# A nanobody against an acidic helix and strand surface of a DUF1818 protein

A surface that mixes glutamates with nonpolar side chains poses a chemical problem: a binder has to cover the nonpolar patches without stranding the carboxylates away from water. The site studied here, on a DUF1818 family protein from Synechococcus sp. RSCCF101, spread such a mixture across a helix, a loop and neighboring strands. The binder was a nanobody (VHH), numbered sequentially along its chain rather than by an antibody scheme. All structures and binding changes came from a predictive model's assessment of each variant's interface, not from measurement.

Target sequence: MTSRSGRVIVEEGPGWRFSLDRTRETHALLLAGEDWAAEFTLQEGHDLARAAADLEREWSRCSANLMPEEELCLELERGELWVQLEGCRQQRTLRFVLTPAQPGRRGVEGAWHGAATRALMASLRLLRQGALTDAGGVDASPV

Starting nanobody: EVQLVESGGGVVQPGGSLRLSCVASRITSIFNTRAWYRQTPGNQRDWLATISRFGSTKYADSVKGRFTVSRDNAKNTVYLQMNSLRPEDTALYYCRDIGLDYWGQGTLVTVSS

## The loops facing the helix

For the F31R and D101Q variant, binding was expected to be much weaker than for the starting design. The binder's Phe31, in CDR1, had rested against target Leu55, Glu58 and Leu76, while its Asp101, in CDR3, had grazed target Asn65. The variant could not be placed reliably on the target. Arginine would bring a charge between leucines, but the paired substitutions left its role unresolved.

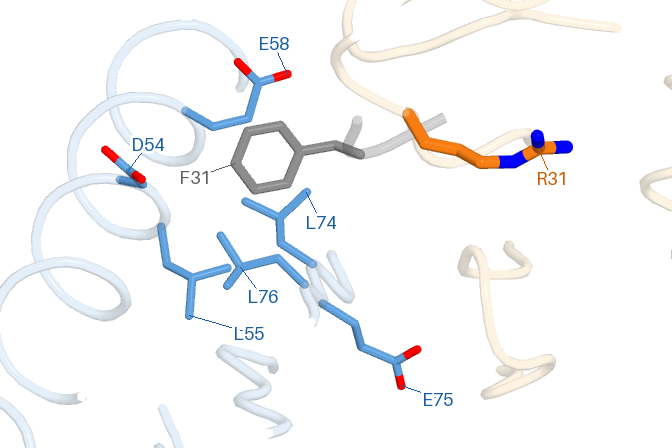
F31R on the earlier pose near target Leu55, Glu58 and Leu76, with the old side chain gray, the new one orange and target residues blue. These views use one predicted model apiece and draw its polar contacts as dashes; the text goes by what most predictions agree on, which may be fewer bonds.

Against the starting design, D101Q alone lost heavily on predicted affinity. Glutamine removed the charge and lengthened the side chain, and again no dependable complex emerged. The light contact between the binder's Asp101 and target Asn65 did not explain so large a loss. This substitution was sufficient for a large drop, so the preceding variant could not convict Arg31.

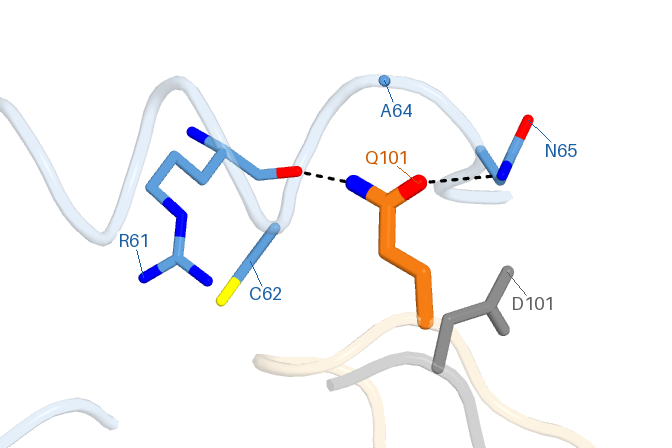
D101Q with target Arg61, Cys62, Ala64 and Asn65.

The complex bearing F31I and S52Y was predicted to be far looser than the starting one. Besides Phe31, this variant replaced the binder's Ser52, in CDR2, which had lain against target Cys73 and Glu75 and hydrogen-bonded to the latter. The binding mode became uncertain. Either the loss of an aromatic ring or the crowding of a strand by tyrosine could have been responsible.

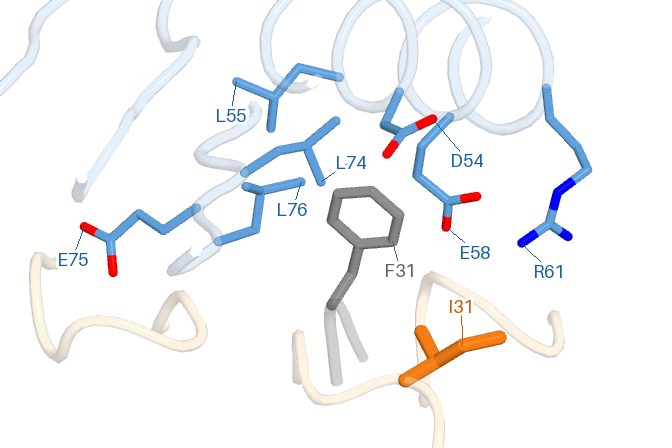
F31I on the earlier pose near target Leu55, Glu58 and Leu76.

The computed affinity conferred by L100H trailed that of the starting design by a wide margin. The binder's Leu100, in CDR3, had made no lasting contact with the target, yet histidine left the complex poorly defined. The contacts offered no explanation, although a polar ring might have disturbed the loop's own conformation.

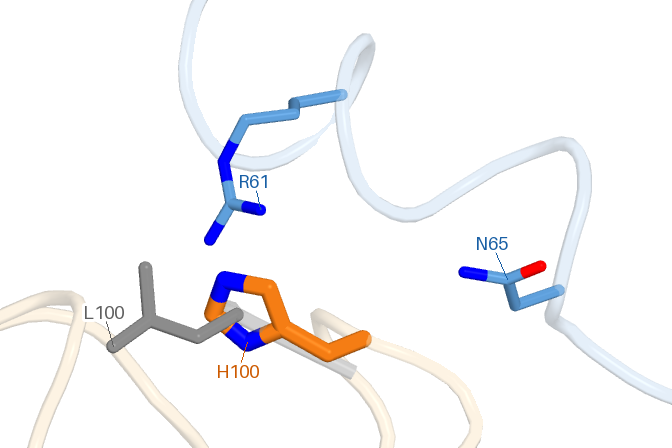
L100H with target Arg61 and Asn65.

The calculation for I30F gave essentially unaltered binding. Neither isoleucine nor phenylalanine at this CDR1 position engaged the target consistently, which may be why the larger side chain was tolerated. The binder's framework Trp47 and Trp103 lost contact with target Met67 at no evident cost. The substitution was not kept.

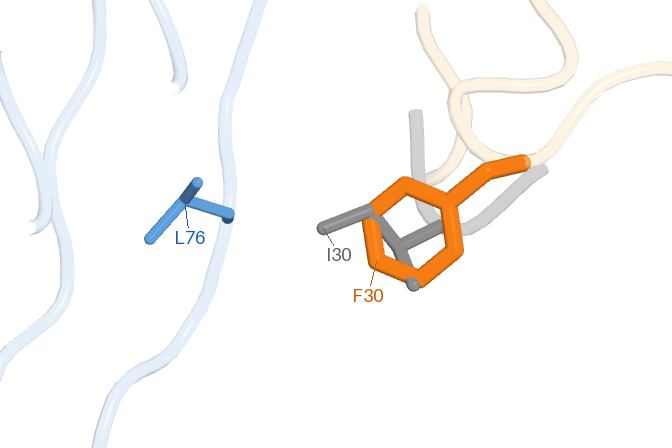
I30F with target Leu76.

## The strand face and the groove beside the helix

For the R53H and F54D variant, binding was expected to be much weaker than for the best design so far, still the starting one. In the binder's CDR2, Arg53 had lacked a persistent target contact, whereas Phe54 had covered target Glu75 and Glu77. No reliable arrangement was found afterward. Removing a positive charge and adding a carboxylate beside glutamates plausibly caused repulsion, though neither substitution was tested alone.

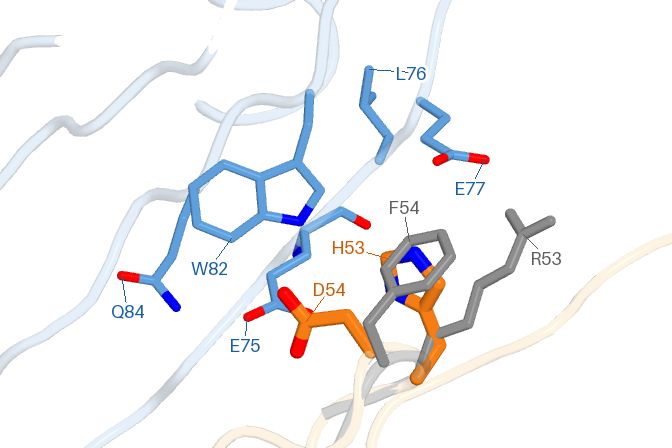
R53H and F54D on the earlier pose near target Glu75, Glu77 and Trp82.

Against the best design so far, the I98L and D101E variant lost on predicted affinity. The nanobody adopted a different pose. In CDR3, Ile98 had contacted target Cys62 and Leu72, but Leu98 met target Glu58 and Leu74. The binder's Glu101, no longer at target Asn65, formed a salt bridge with target Arg50 while approaching the similarly charged target Asp54. Chemically conservative substitutions had together relocated the interface, and a new salt bridge did not ensure a gain.

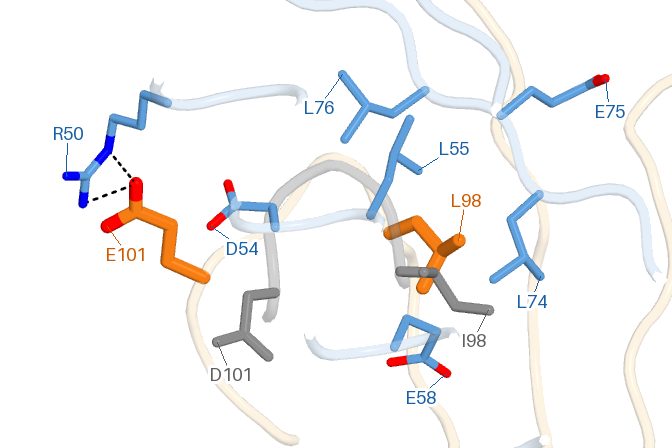
I98L and D101E, with the old binder laid onto the new pose, near target Arg50, Asp54, Glu58 and Leu74.

The complex bearing S52T and R96Q was predicted to be far looser than that of the best design so far. The binder's Ser52 had hydrogen-bonded to target Glu75, and its Arg96, in CDR3, to the backbone of target Asn65. The variant's placement was unresolved. Threonine kept a hydroxyl but added a branch, while glutamine gave up charge and reach; their effects could not be separated.

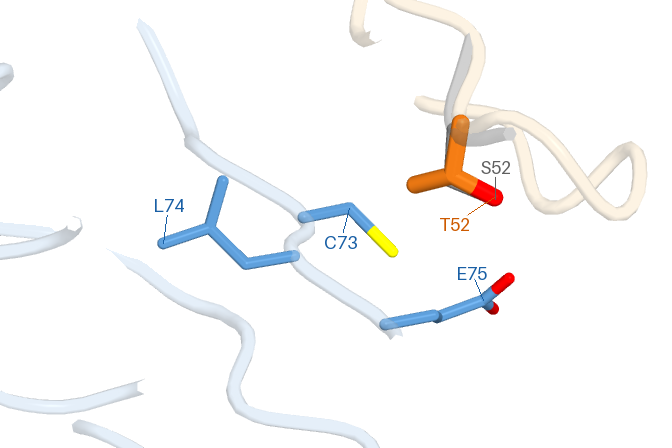
S52T on the earlier pose near target Cys73, Leu74 and Glu75.

The computed affinity conferred by F31L fell far short of that of the best design so far. The binder's Phe31 had spanned target Leu55 and Glu58 on the helix and Leu76 on the strand, and with leucine no convincing complex formed. This isolated substitution suggested that nonpolar character was insufficient and that the broad, flat ring mattered, consistent with the arginine and isoleucine variants.

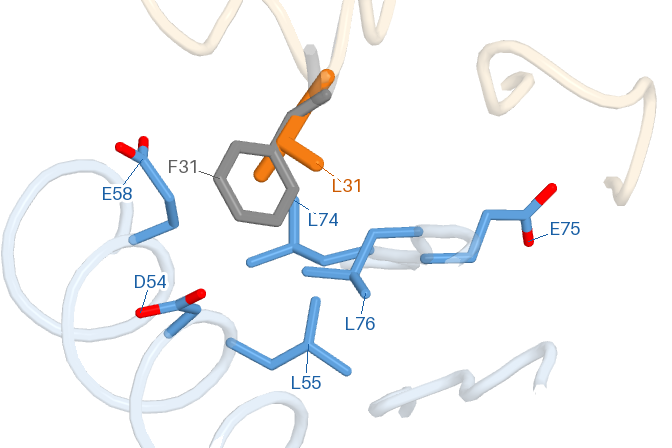
F31L with target Leu55, Glu58, Leu74 and Leu76.

The calculation for G99T gave tighter binding, and this variant became the best design so far. The binder's Gly99, in CDR3, had made a backbone hydrogen bond to target Arg61, and Thr99 preserved it. No new contact at this position explained the gain. A small, branched side chain may have restrained the loop in a suitable shape, where glycine allowed many alternatives.

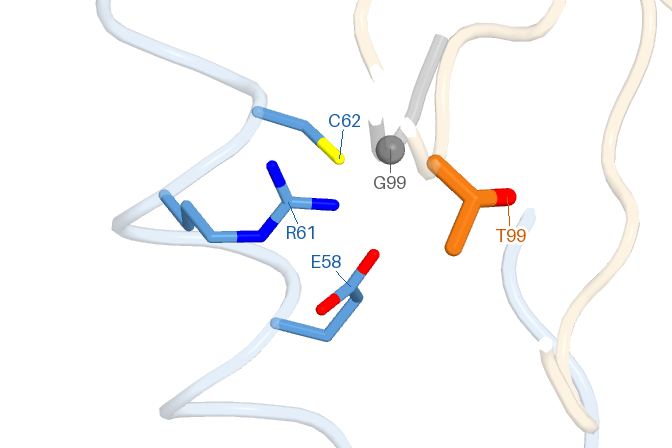
G99T with target Glu58, Arg61 and Cys62.

## The acidic pair and the nonpolar patch

For the K58R variant, binding was expected to be much weaker than for the best design so far, which now carried Thr99. The binder's Lys58, in CDR2, had lain against target Glu71 and Glu86 and formed salt bridges with both. Arginine retained those interactions, so the contacts did not account for the loss. Its broader guanidinium group may have fitted less well than lysine's compact amine.

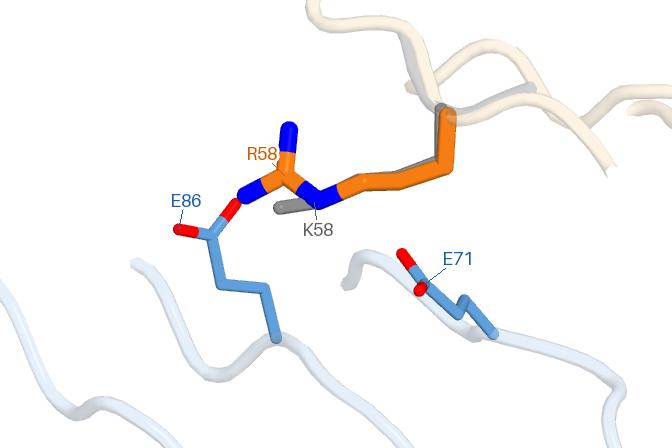
K58R with target Glu71 and Glu86.

Against the best design so far, K58Y lost heavily on predicted affinity. Tyrosine could not reproduce the salt bridges from the binder's Lys58 to target Glu71 and Glu86, and the nanobody found no well-defined position. Lost charge may have contributed, but the arginine result suggested that bulk was also a liability.

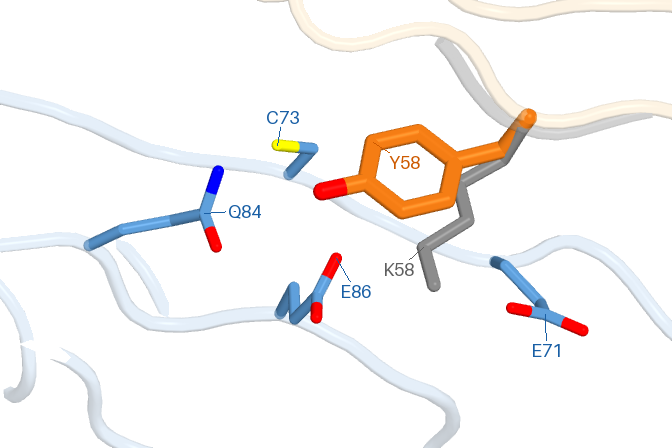
K58Y on the earlier pose near target Glu71, Cys73, Gln84 and Glu86.

The complex bearing T33V and I98V was predicted to be tighter than that of the best design so far. In the binder's CDR1, Thr33 had hydrogen-bonded to the backbone of target Cys73; Val33 instead brushed target Leu72, Cys73 and Leu74. In CDR3, the contact of Ile98 with target Cys62 and Leu72 gave way to lighter contact from Val98 with those residues and with target Leu66 and Glu70. Compact nonpolar side chains may have suited this leucine-rich patch despite the lost hydrogen bond, but neither could be credited separately. Both were carried forward alongside Thr99.

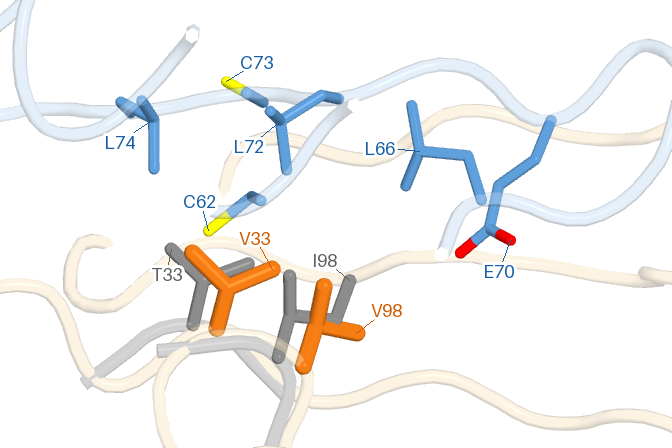
T33V and I98V with target Cys62, Leu66, Glu70, Leu72, Cys73 and Leu74.

The computed affinity conferred by K58N and D101N trailed that of the best design so far. The binder's Asn58 touched and hydrogen-bonded to target Glu71, but lost lysine's salt bridges and its reach to target Glu86. The binder's Asp101 had by this stage formed a hydrogen bond to target Asn65, which Asn101 reduced to simple contact. Either loss could have mattered. The decline was milder than with arginine or tyrosine at position 58, although those variants had a different parent.

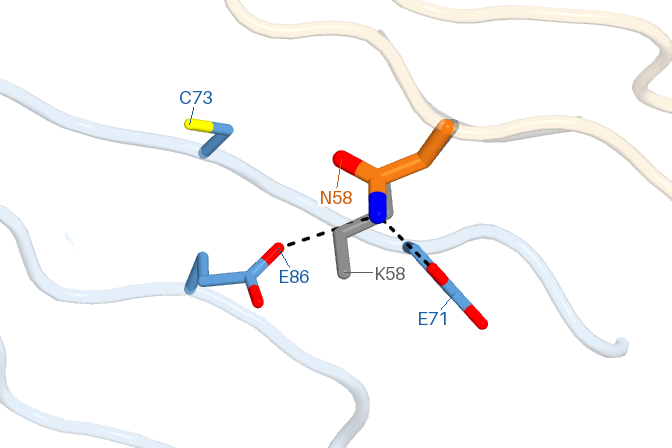
K58N with target Glu71, Cys73 and Glu86.

## The strand edge and the CDR3 loop

The calculation for S52R gave much weaker binding. The binder's Ser52 had fitted against target Cys73 and hydrogen-bonded to target Glu75, and arginine left no trustworthy pose despite complementing the nearby charge. Together with the tyrosine and threonine variants, this single substitution suggested that the position had room only for a very small side chain.

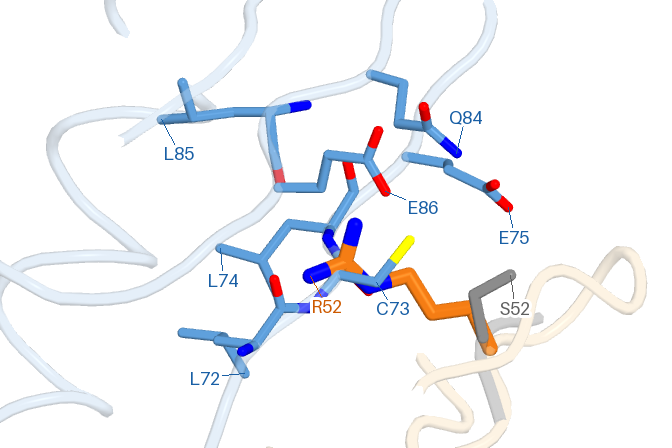
S52R on the earlier pose near target Cys73, Glu75, Gln84 and Glu86.

For the T99W variant, binding was expected to be much weaker than for the best design so far. The binder's Trp99 kept the backbone hydrogen bond to target Arg61, gained one to target Glu58, and pressed against target Arg61 and Cys62. Elsewhere, the binder's Ser52 lost its packing against target Glu75, and its Asp101 lost the hydrogen bond to target Asn65. The large ring appeared to gain local contacts at the expense of the wider fit.

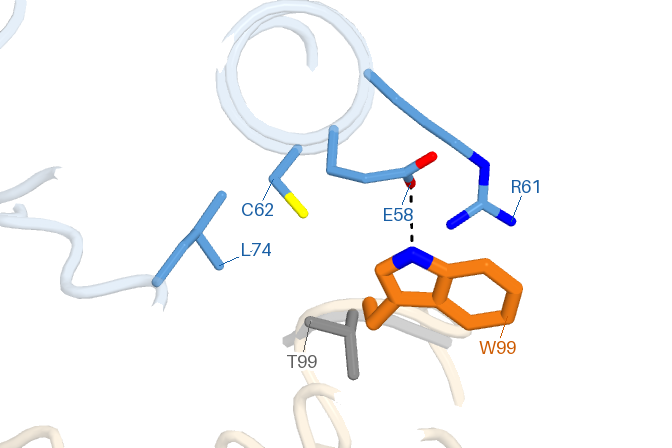
T99W with target Glu58, Arg61, Cys62 and Leu74.

Against the best design so far, T50D lost on predicted affinity. The binder's Thr50, in CDR2, had hydrogen-bonded to the backbone of target Glu71, whereas Asp50 placed a negative charge near target Glu70. The binder's Trp47 shifted from target Glu71 to Met67, and its Phe54 lost both a backbone hydrogen bond to target Glu75 and contact with target Trp82. Repulsion and the missing hydrogen-bond donor probably unsettled this side of the interface.

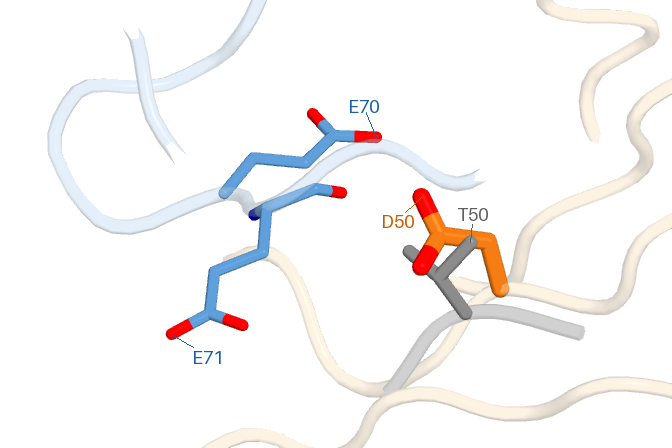
T50D with target Glu70 and Glu71.

The complex bearing L100M was predicted to be about as tight as that of the best design so far. Like leucine, methionine at this CDR3 position made no sustained target contact. Its tolerance, set against the histidine result, suggested that the loop preferred a flexible nonpolar side chain. Leu100 was retained.

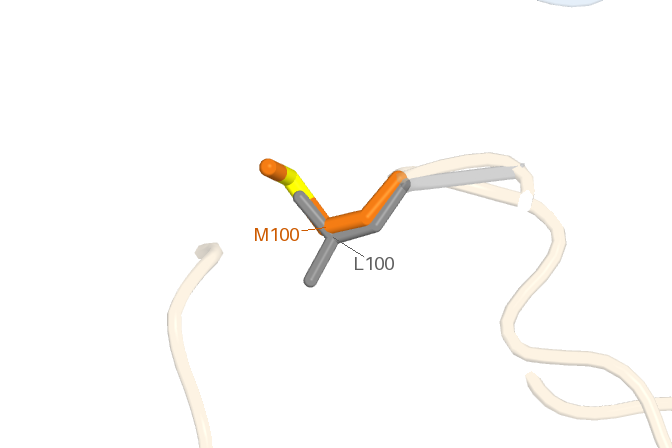
L100M, with no target residue close enough to be drawn.

## The interface as a whole

The best design overall combined T33V, I98V and G99T. It was predicted to bind much more tightly than the starting nanobody, with a confidently modelled interface.

Final nanobody: EVQLVESGGGVVQPGGSLRLSCVASRITSIFNVRAWYRQTPGNQRDWLATISRFGSTKYADSVKGRFTVSRDNAKNTVYLQMNSLRPEDTALYYCRDVTLDYWGQGTLVTVSS

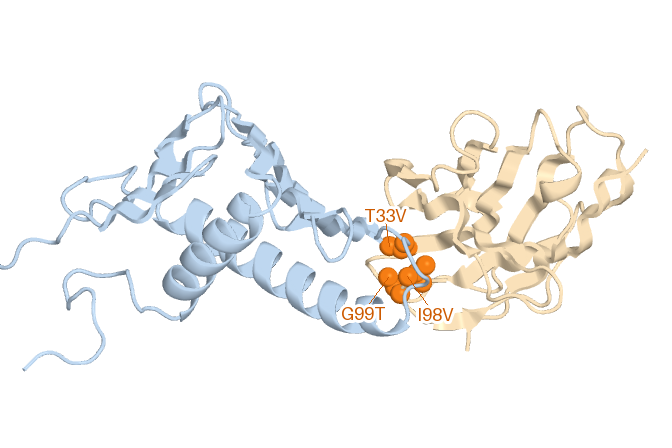
The whole final complex, with the target pale blue, the binder pale orange and side chains that differ from the start as orange spheres.

The predictions favored an aromatic Phe31 on the binder, spanning target Leu55, Glu58, Leu74 and Leu76. Along the strands, they favored a small Ser52 bonding to target Glu75, a Thr50 bonding to the backbone of target Glu71, and specifically lysine at binder position 58 between target Glu71 and Glu86. The binder's Phe54 covered target Glu75, Glu77 and Trp82, although its contribution was never isolated.

Beside the helix, the predictions favored the valine pair at binder positions 33 and 98 and a compact Thr99, whose backbone bonded to target Arg61. The binder's Asp101 and Arg96 engaged target Asn65, and Arg96 also formed a salt bridge with target Glu70. Binder residues Ser56, Tyr37, Trp47 and Trp103 completed the interface but were never varied.

The predictions disfavored bulk at binder positions 52, 58 and 99, a carboxylate at 50, leucine at 31, histidine at 100 and glutamine at 101. Despite the acidity of the site, every variant that introduced arginine was computed to bind much more weakly. The predictions thus favored modest side chains that fitted closely over added charge or added contact area.